# Nanobody variants against a Tsukamurella thioesterase domain-containing protein

The target is a thioesterase domain-containing protein from Tsukamurella.

Target sequence: MTFQELVDYNASLPFNRWAGIEVLSADREEVVLRLERRDDLCQNVGGLHAALIAGVLENACGYALAMHPGAGGLVTQMDTQFLRPAQGEAFLAVGRVIKPGSKQSFSEADFFVEVDGARGPRFATARALIVPS

Starting nanobody, numbered sequentially along the chain: QVQLQESGGGLVQPGGSLRLSCAASGSTKEENIMGWYRQTPGNQRELVATITSELNPNYADSLKGRFTISRENAENTVYLQMNSLKPEDTAIYYCKYVDWDDDDNLQDYWGQGTQVTVSS

Structure prediction before any mutation:
Amino acid sequence: MTFQELVDYNASLPFNRWAGIEVLSADREEVVLRLERRDDLCQNVGGLHAALIAGVLENACGYALAMHPGAGGLVTQMDTQFLRPAQGEAFLAVGRVIKPGSKQSFSEADFFVEVDGARGPRFATARALIVPS
Amino acid sequence: QVQLQESGGGLVQPGGSLRLSCAASGSTKEENIMGWYRQTPGNQRELVATITSELNPNYADSLKGRFTISRENAENTVYLQMNSLKPEDTAIYYCKYVDWDDDDNLQDYWGQGTQVTVSS
């Protein structure tokens, strides 16, 4: 999948449009997603909702594998660590493939507060098992 | 406290190159962001480029391709290679250092700035 194909695919997803999940960059080495803070995306004290965090991390994991030729599938298992509240104005999720495979693949992702366009404090991480569908 | 020492500015002809450097010293942290901003008279400072301690760069959209940011973590030194310089690149360039404490409170430090002048 090319970068533009991933952008178009992501934009076709109703949840991703509603949440404002943007594909900032994508190649074989990594995928970067960006999300701007909105109050309706947050839990009570102003940090991003854990369900949204997990969903964006799952996208980053799956999208990373989609950049590999002939690869792709469904995330069937994911572990997530919520390290700290996600507070800030914008956030960067970075996904990469740990190991591609014909029967199962592994990806990981990290979620950062964006600071001056850069990956600031990491507030969550995930690893995902991806199987062909 | 973090101190920033900038160098490398000066006068250059259009089409020329300059390499800015900035060394951070004092109570630095392993995880940090360093970067460059620039300012022309009467305007606010604008982002030029940032780079994380994990060597992940970010560039202002208008400057992609001409400027390259890099860093040497052993010396906490960031570099900005500026190529194909134009008169509109004339500005004071400021180094910025950002880190955060165990509670993720951000701490910003600024250099005093170095003048870059592009003129024939």
């Amino acid at each position: 999948m090319t970068f533009q194909e991933l952008v178009d695919y992501n934009a076709s997803l109703p949840f991703n449009r509603w949440a404002g999940i943007e594909v900032l960059s994508a190649d074989r080495e990594e995928v970067v997603l960006r999300l701007e803070r909105r109050d309706d995306l947050c839990q009570n004290v102003g940090g991003l909702h854990a369900a949204l965090i997990a969903g964006v991390l799952e996208n980053a994991c799956g999208y990373a594998l989609a950049m590999h030729p002939g690869a792709g599938g469904l995330v069937t298992q994911m572990d997530t660590q919520f390290l700290r509240p996600a507070q800030g104005e914008a956030f960067l999720a970075v996904g990469r493939v740990i190991k591609p495979g014909s029967k199962q693949s592994f990806s990981e992702a990290d979620f950062f507060v964006e600071v001056d366009g850069a990956r600031g404090p990491r507030f969550a991480t995930a690893r995902a098992l991806i199987v062909p569908s | 406290q973090v101190q920033l020492q900038e160098s490398g500015g000066g006068l250059v002809q259009p089409g020329g190159s300059l390499r800015l450097s900035c060394a951070a010293s004092g109570s630095t942290k392993e995880e940090n962001i360093m970067g460059w901003y620039r300012q022309t008279p009467g305007n606010q400072r604008e982002l030029v480029a940032t780079i994380t301690s994990e060597l992940n760069p970010n560039y202002a959209d208008s400057l992609k391709g001409r400027f390259t940011i890099s860093r040497e973590n052993a010396e906490n030194t960031v570099y900005l290679q500026m190529n194909s310089l134009k008169p509109e690149d004339t500005a004071i360039y400021y180094c910025k250092y950002v880190d955060w404490d165990d509670d993720d409170n951000l701490q910003d430090y600024w250099g005093q700035g170095t003048q870059v002048t592009v003129s024939s």

However plausible they seem, all the structures and binding effects described here are computed predictions, not measurements.

1. How would you characterise the joint impact of the binder mutations K to F at position 29 and E to R at position 54 on the bound state? Its predicted stability is about the same, so the starting design remains the incumbent. Neither original residue holds a steady contact. F29, in CDR1, now rests against target R84, while R54, in CDR2, lies near the like charge of target R122. Packing and repulsion may cancel, but the pose also shifts, trading contacts elsewhere.

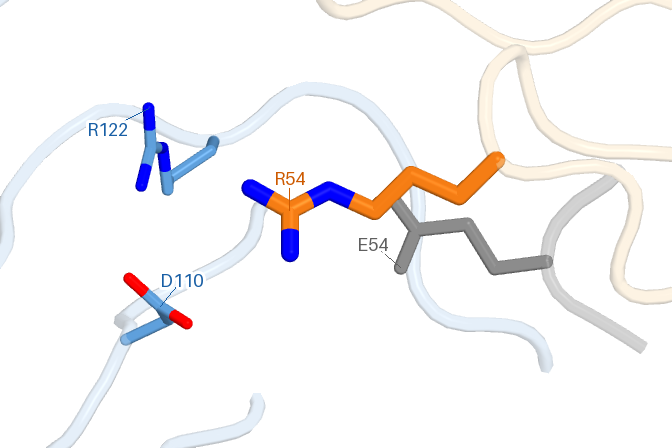
E to R at position 54 is shown with target D110 and R122, with the old side chain gray, the new one orange and target residues blue. These views use one predicted model apiece and draw its polar contacts as dashes; the text counts only contacts that most of the models share.

2. Would omitting V to I at position 98 mean missing a better binder? Yes, it is predicted to bind better and becomes the incumbent. In CDR3, V98 only grazes target V115 and D116, whereas I98 packs against both. The extra carbon probably fills a small gap.

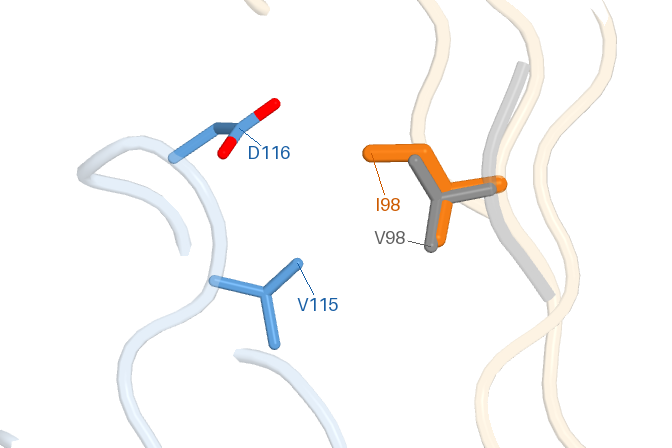
V to I at position 98 is shown with target V115 and D116.

3. What do T to I at position 50 and D to W at position 103 together do to complex formation? It is predicted to be disfavoured, and the incumbent stays. In CDR2, I50 trades threonine's hydrogen bond to the backbone of target D116 for packing against target D116 and A118. Position 103, in CDR3, has no steady contact before or after. Neither mutation is tested alone, so the blame cannot be assigned.

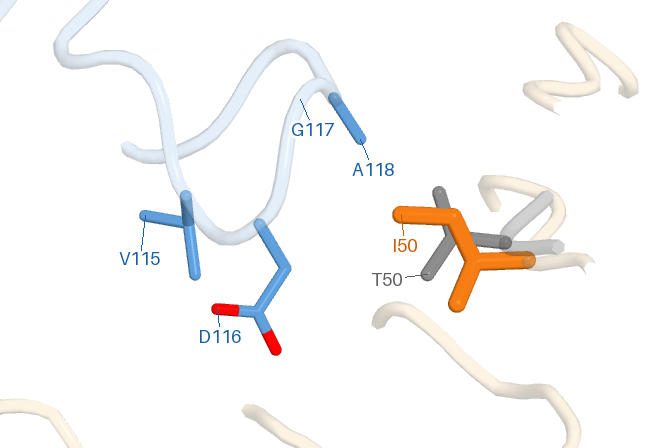
T to I at position 50 is shown with target V115, D116, G117 and A118.

4. Is K to R at position 96 affinity-enhancing, affinity-reducing or affinity-neutral? It is predicted to be strongly affinity-reducing and is set aside. Both side chains form a salt bridge from CDR3 to target D116, so the contacts do not explain the loss. Arginine's broader charged group may fit the space less well.

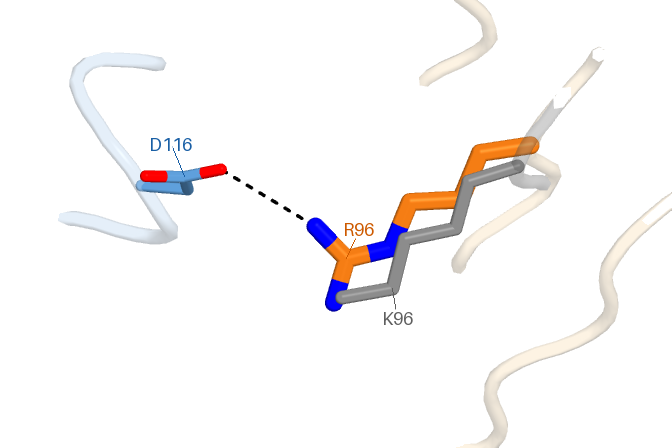
K to R at position 96 is shown with target D116.

5. In which direction does I to D at position 33 shift affinity? Predicted affinity falls sharply, and the incumbent stays. I33, in CDR1, lies against target V115 and A118, while the aspartate candidate cannot be placed reliably on the target. A charge is probably costly beside these nonpolar side chains.

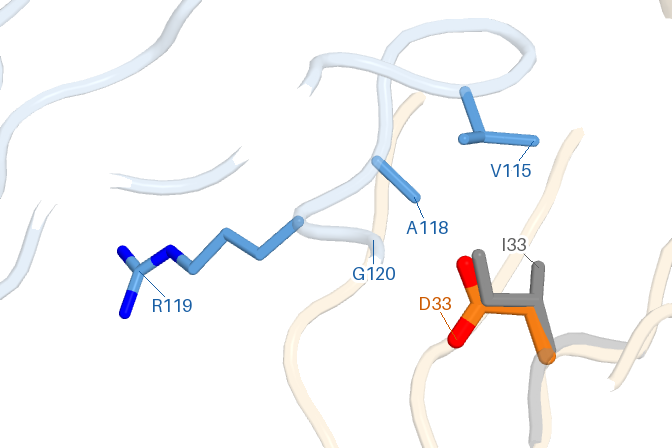
I to D at position 33 is laid onto the earlier design's pose, with target V115, A118, R119 and G120.

6. How do T to L at position 28 and T to V at position 50 affect the bound state? It is predicted to be stabilised, and both mutations enter the incumbent. Position 28, in CDR1, makes no lasting target contact in either form. V50 gives up the hydrogen bond to the backbone of target D116 and only brushes target D116 and A118. A nonpolar group of threonine's size may suit this spot, but the contacts do not explain the gain, and the credit belongs to the pair.

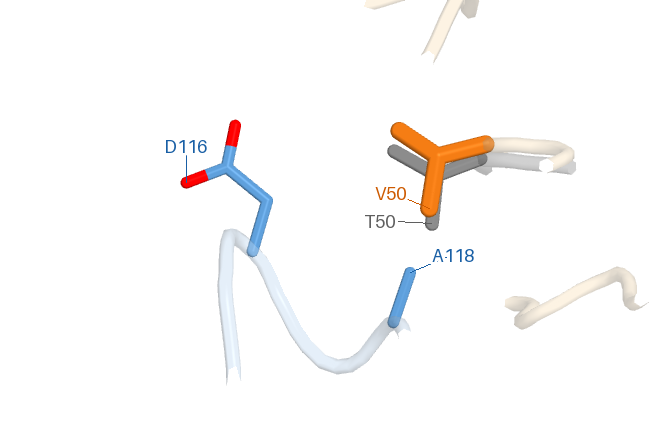
T to V at position 50 is shown with target D116 and A118.

7. Would omitting D to W at position 104 mean missing a better binder? No, predicted binding declines, and the incumbent stays. D104, in CDR3, packs against target R84 and P121 and forms a salt bridge with that arginine. Tryptophan keeps the packing and reaches target P85 but loses the bridge. Although binder E31 now pairs with target R84, binder I33, N56 and I98 lose packing, suggesting that the large ring disturbs the wider fit.

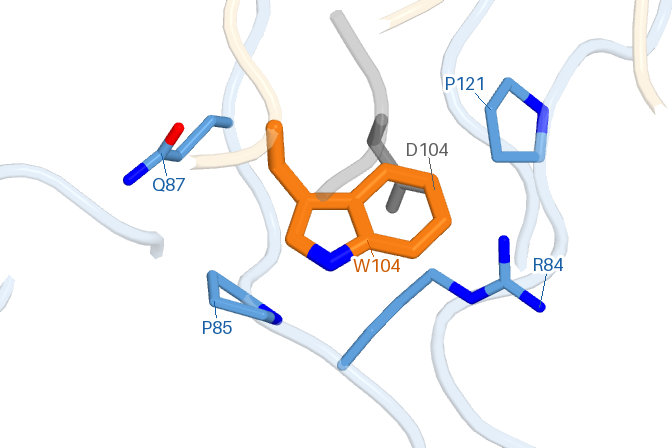
D to W at position 104 is shown with target R84, P85, Q87 and P121.

8. What does W to L at position 100 do to complex formation? It is predicted to be strongly disfavoured, so W100 stays. This CDR3 tryptophan lies over target G120 and P121, whereas leucine meets target R84 and P121, and other contacts rearrange. A broad, flat ring probably covers the glycine backbone and proline in a way that a branched side chain cannot.

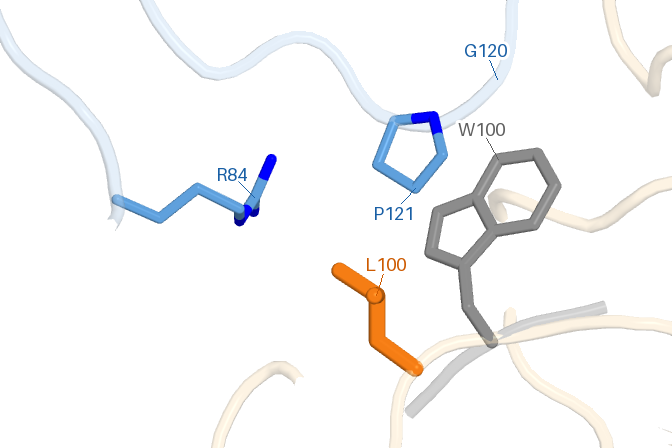
W to L at position 100 is shown with target R84, G120 and P121.

9. How would you categorise the effect of I to S at position 98 on affinity? It is predicted to be affinity-reducing and is not carried forward. Isoleucine packs against target V115 and D116, while serine only skims the latter. Small and polar, it probably leaves the space beside the valine unfilled, and new contacts from binder V50 and N58 apparently do not compensate.

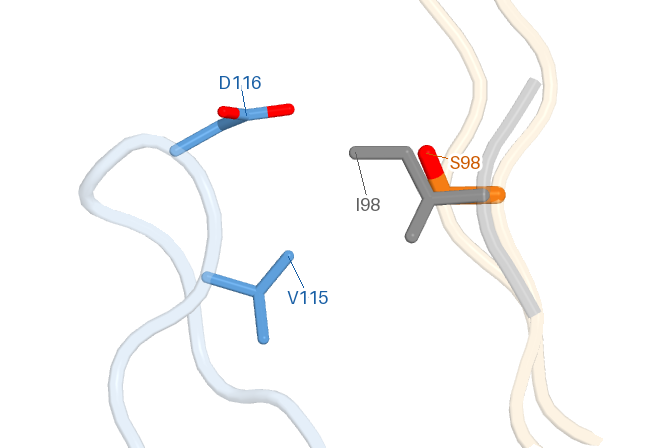
I to S at position 98 is shown with target V115 and D116.

10. Which way does L to D at position 106 move affinity? Affinity is expected to drop steeply, and the incumbent stays. L106, in CDR3, rests against target V115, and with aspartate no dependable pose emerges. The likely cause is the exchange of a hydrophobic contact for a charge that prefers water.

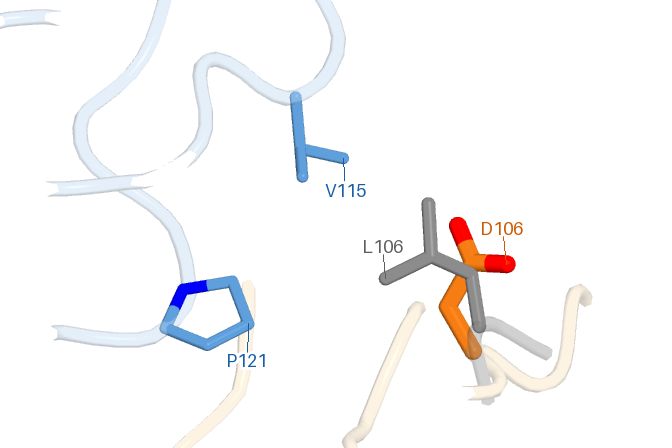
L to D at position 106 is shown with target V115 and P121.

11. How would you characterise the impact of W to F at position 100 on the bound state? The modelled complex is greatly destabilised, so W100 stays. Phenylalanine keeps the contact with target P121 but loses target G120, and binder I98 and D104 also lose some packing. Since leucine misses the same glycine, the full reach of tryptophan's double ring seems to matter, beyond being aromatic or hydrophobic.

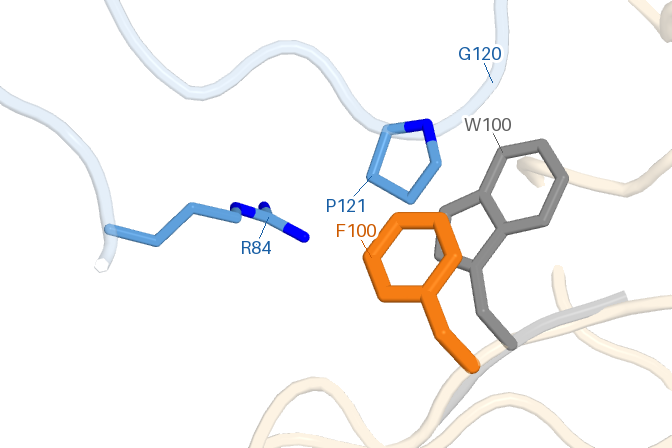
W to F at position 100 is shown with target R84, G120 and P121.

12. Would omitting I to N at position 98 mean missing a better binder? No, predicted binding is far weaker, and I98 stays. Isoleucine sits against target V115 and D116, but the asparagine candidate has no trustworthy pose from which to read contacts. The two side chains are similar in size, so this result, together with serine's, suggests that the position needs nonpolar character.

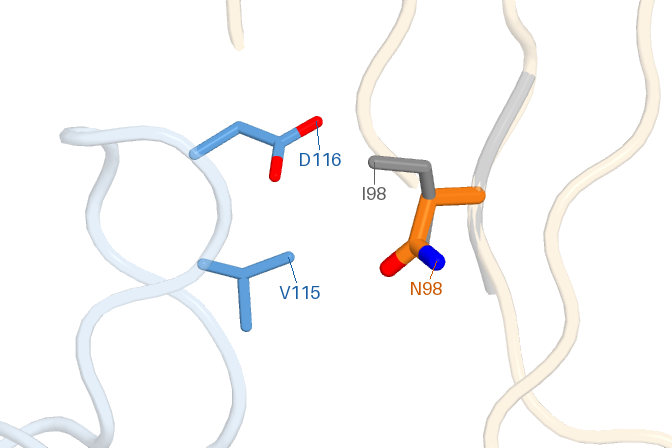
I to N at position 98 is laid onto the earlier design's pose, with target V115 and D116.

13. What does D to G at position 104 do to complex formation? It is predicted to be favoured, and this candidate becomes the incumbent. Glycine gives up the salt bridge to target R84 and most of the packing against target R84 and P121. The backbone of binder D102 now hydrogen-bonds to that arginine, and binder N58 to the backbone of target D116, though binder I33 and I98 lose some packing. Glycine may let CDR3 settle in a way that neither aspartate nor tryptophan allows.

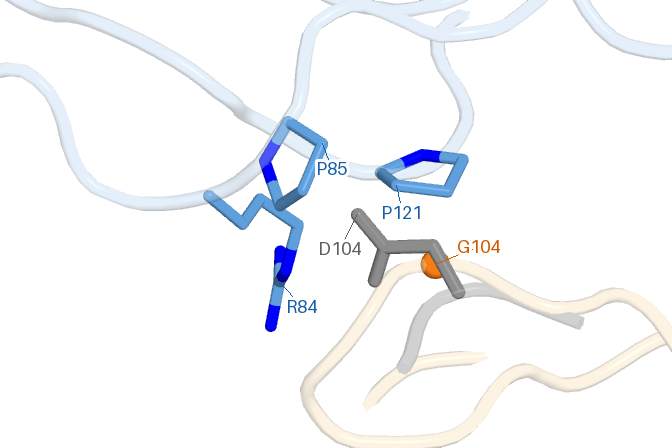
D to G at position 104 is shown with target R84, P85 and P121.

14. Is N to I at position 58 affinity-enhancing, affinity-reducing or affinity-neutral? It is predicted to be roughly neutral, and the incumbent stays. N58, in CDR2, hydrogen-bonds to the backbone of target D116 and touches target G117. Isoleucine loses the bond but lies against target G117 and A118, apparently an even trade.

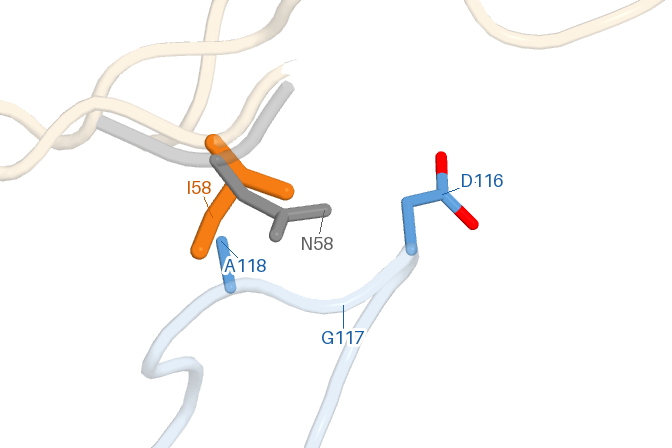
N to I at position 58 is shown with target D116, G117 and A118.

15. In which direction do I to T at position 33 and D to E at position 101 together shift affinity? Predicted affinity falls a long way, and neither mutation is kept. T33 loses isoleucine's packing against target V115 and only grazes target A118 and R119. In CDR3, E101 loses aspartate's faint contact with target R84. The missing hydrophobic contact is a plausible cause, but the two effects cannot be separated.

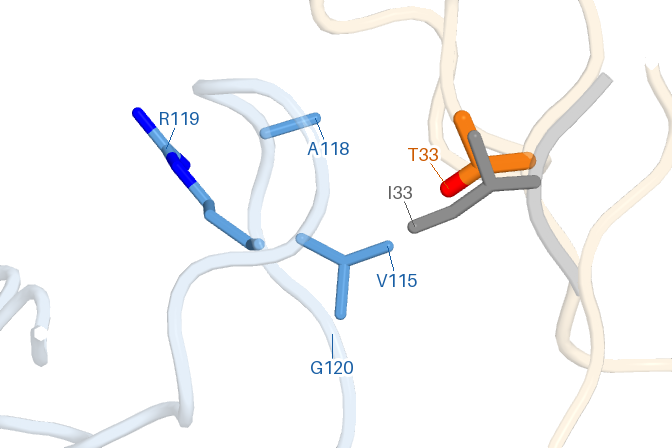
I to T at position 33 is shown with target V115, A118, R119 and G120.

16. How does I to D at position 33 affect the bound state when made in the present incumbent? It is predicted to be destabilised, and I33 stays. Firm packing against target V115 gives way to glancing contacts with target V115, A118, R119 and G120, while binder V50 gains packing against target A118. The loss is milder than in candidate 5, but it again suggests that a charge suits this nonpolar spot poorly.

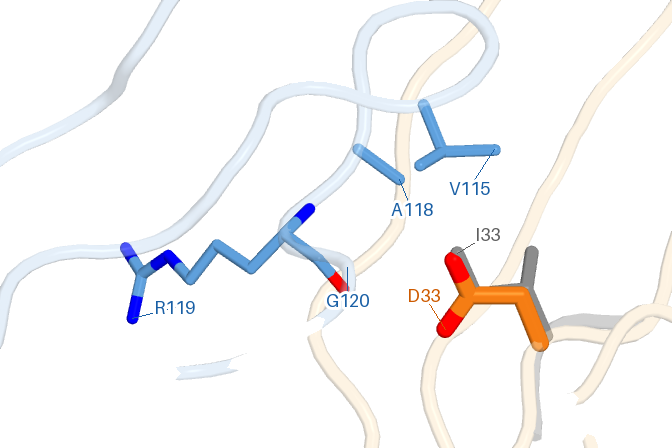
I to D at position 33 is shown with target V115, A118, R119 and G120.

The best design overall is candidate 13, which carries T to L at position 28, T to V at position 50, V to I at position 98 and D to G at position 104. It is predicted to bind far better than the start, with a confidently modelled interface.

Its sequence: QVQLQESGGGLVQPGGSLRLSCAASGSLKEENIMGWYRQTPGNQRELVAVITSELNPNYADSLKGRFTISRENAENTVYLQMNSLKPEDTAIYYCKYIDWDDDGNLQDYWGQGTQVTVSS

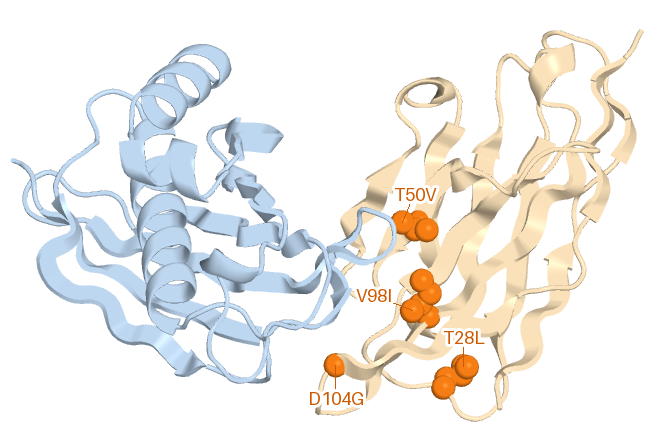
The whole final complex is shown with the target pale blue, the binder pale orange and the side chains that differ from the start as orange spheres.

Against this target, the predictions favour hydrophobic side chains around target V115, supplied by binder I33, I98 and L106. Beside them, target D116 takes a salt bridge from binder K96 and a hydrogen bond from the binder's framework residue Y37, while binder W100 covers target G120 and P121. Near target R84, glycine is favoured at binder position 104, even at the cost of a salt bridge. Binder position 58 accepts asparagine or isoleucine, and binder V50 is supported only as a pair with L28.

The predictions argue against aspartate at binder positions 33 and 106, polar side chains at 98 and a bulky ring at 104. They also discourage substitutions that look conservative at two key binder positions: arginine for lysine at 96, and phenylalanine or leucine for tryptophan at 100.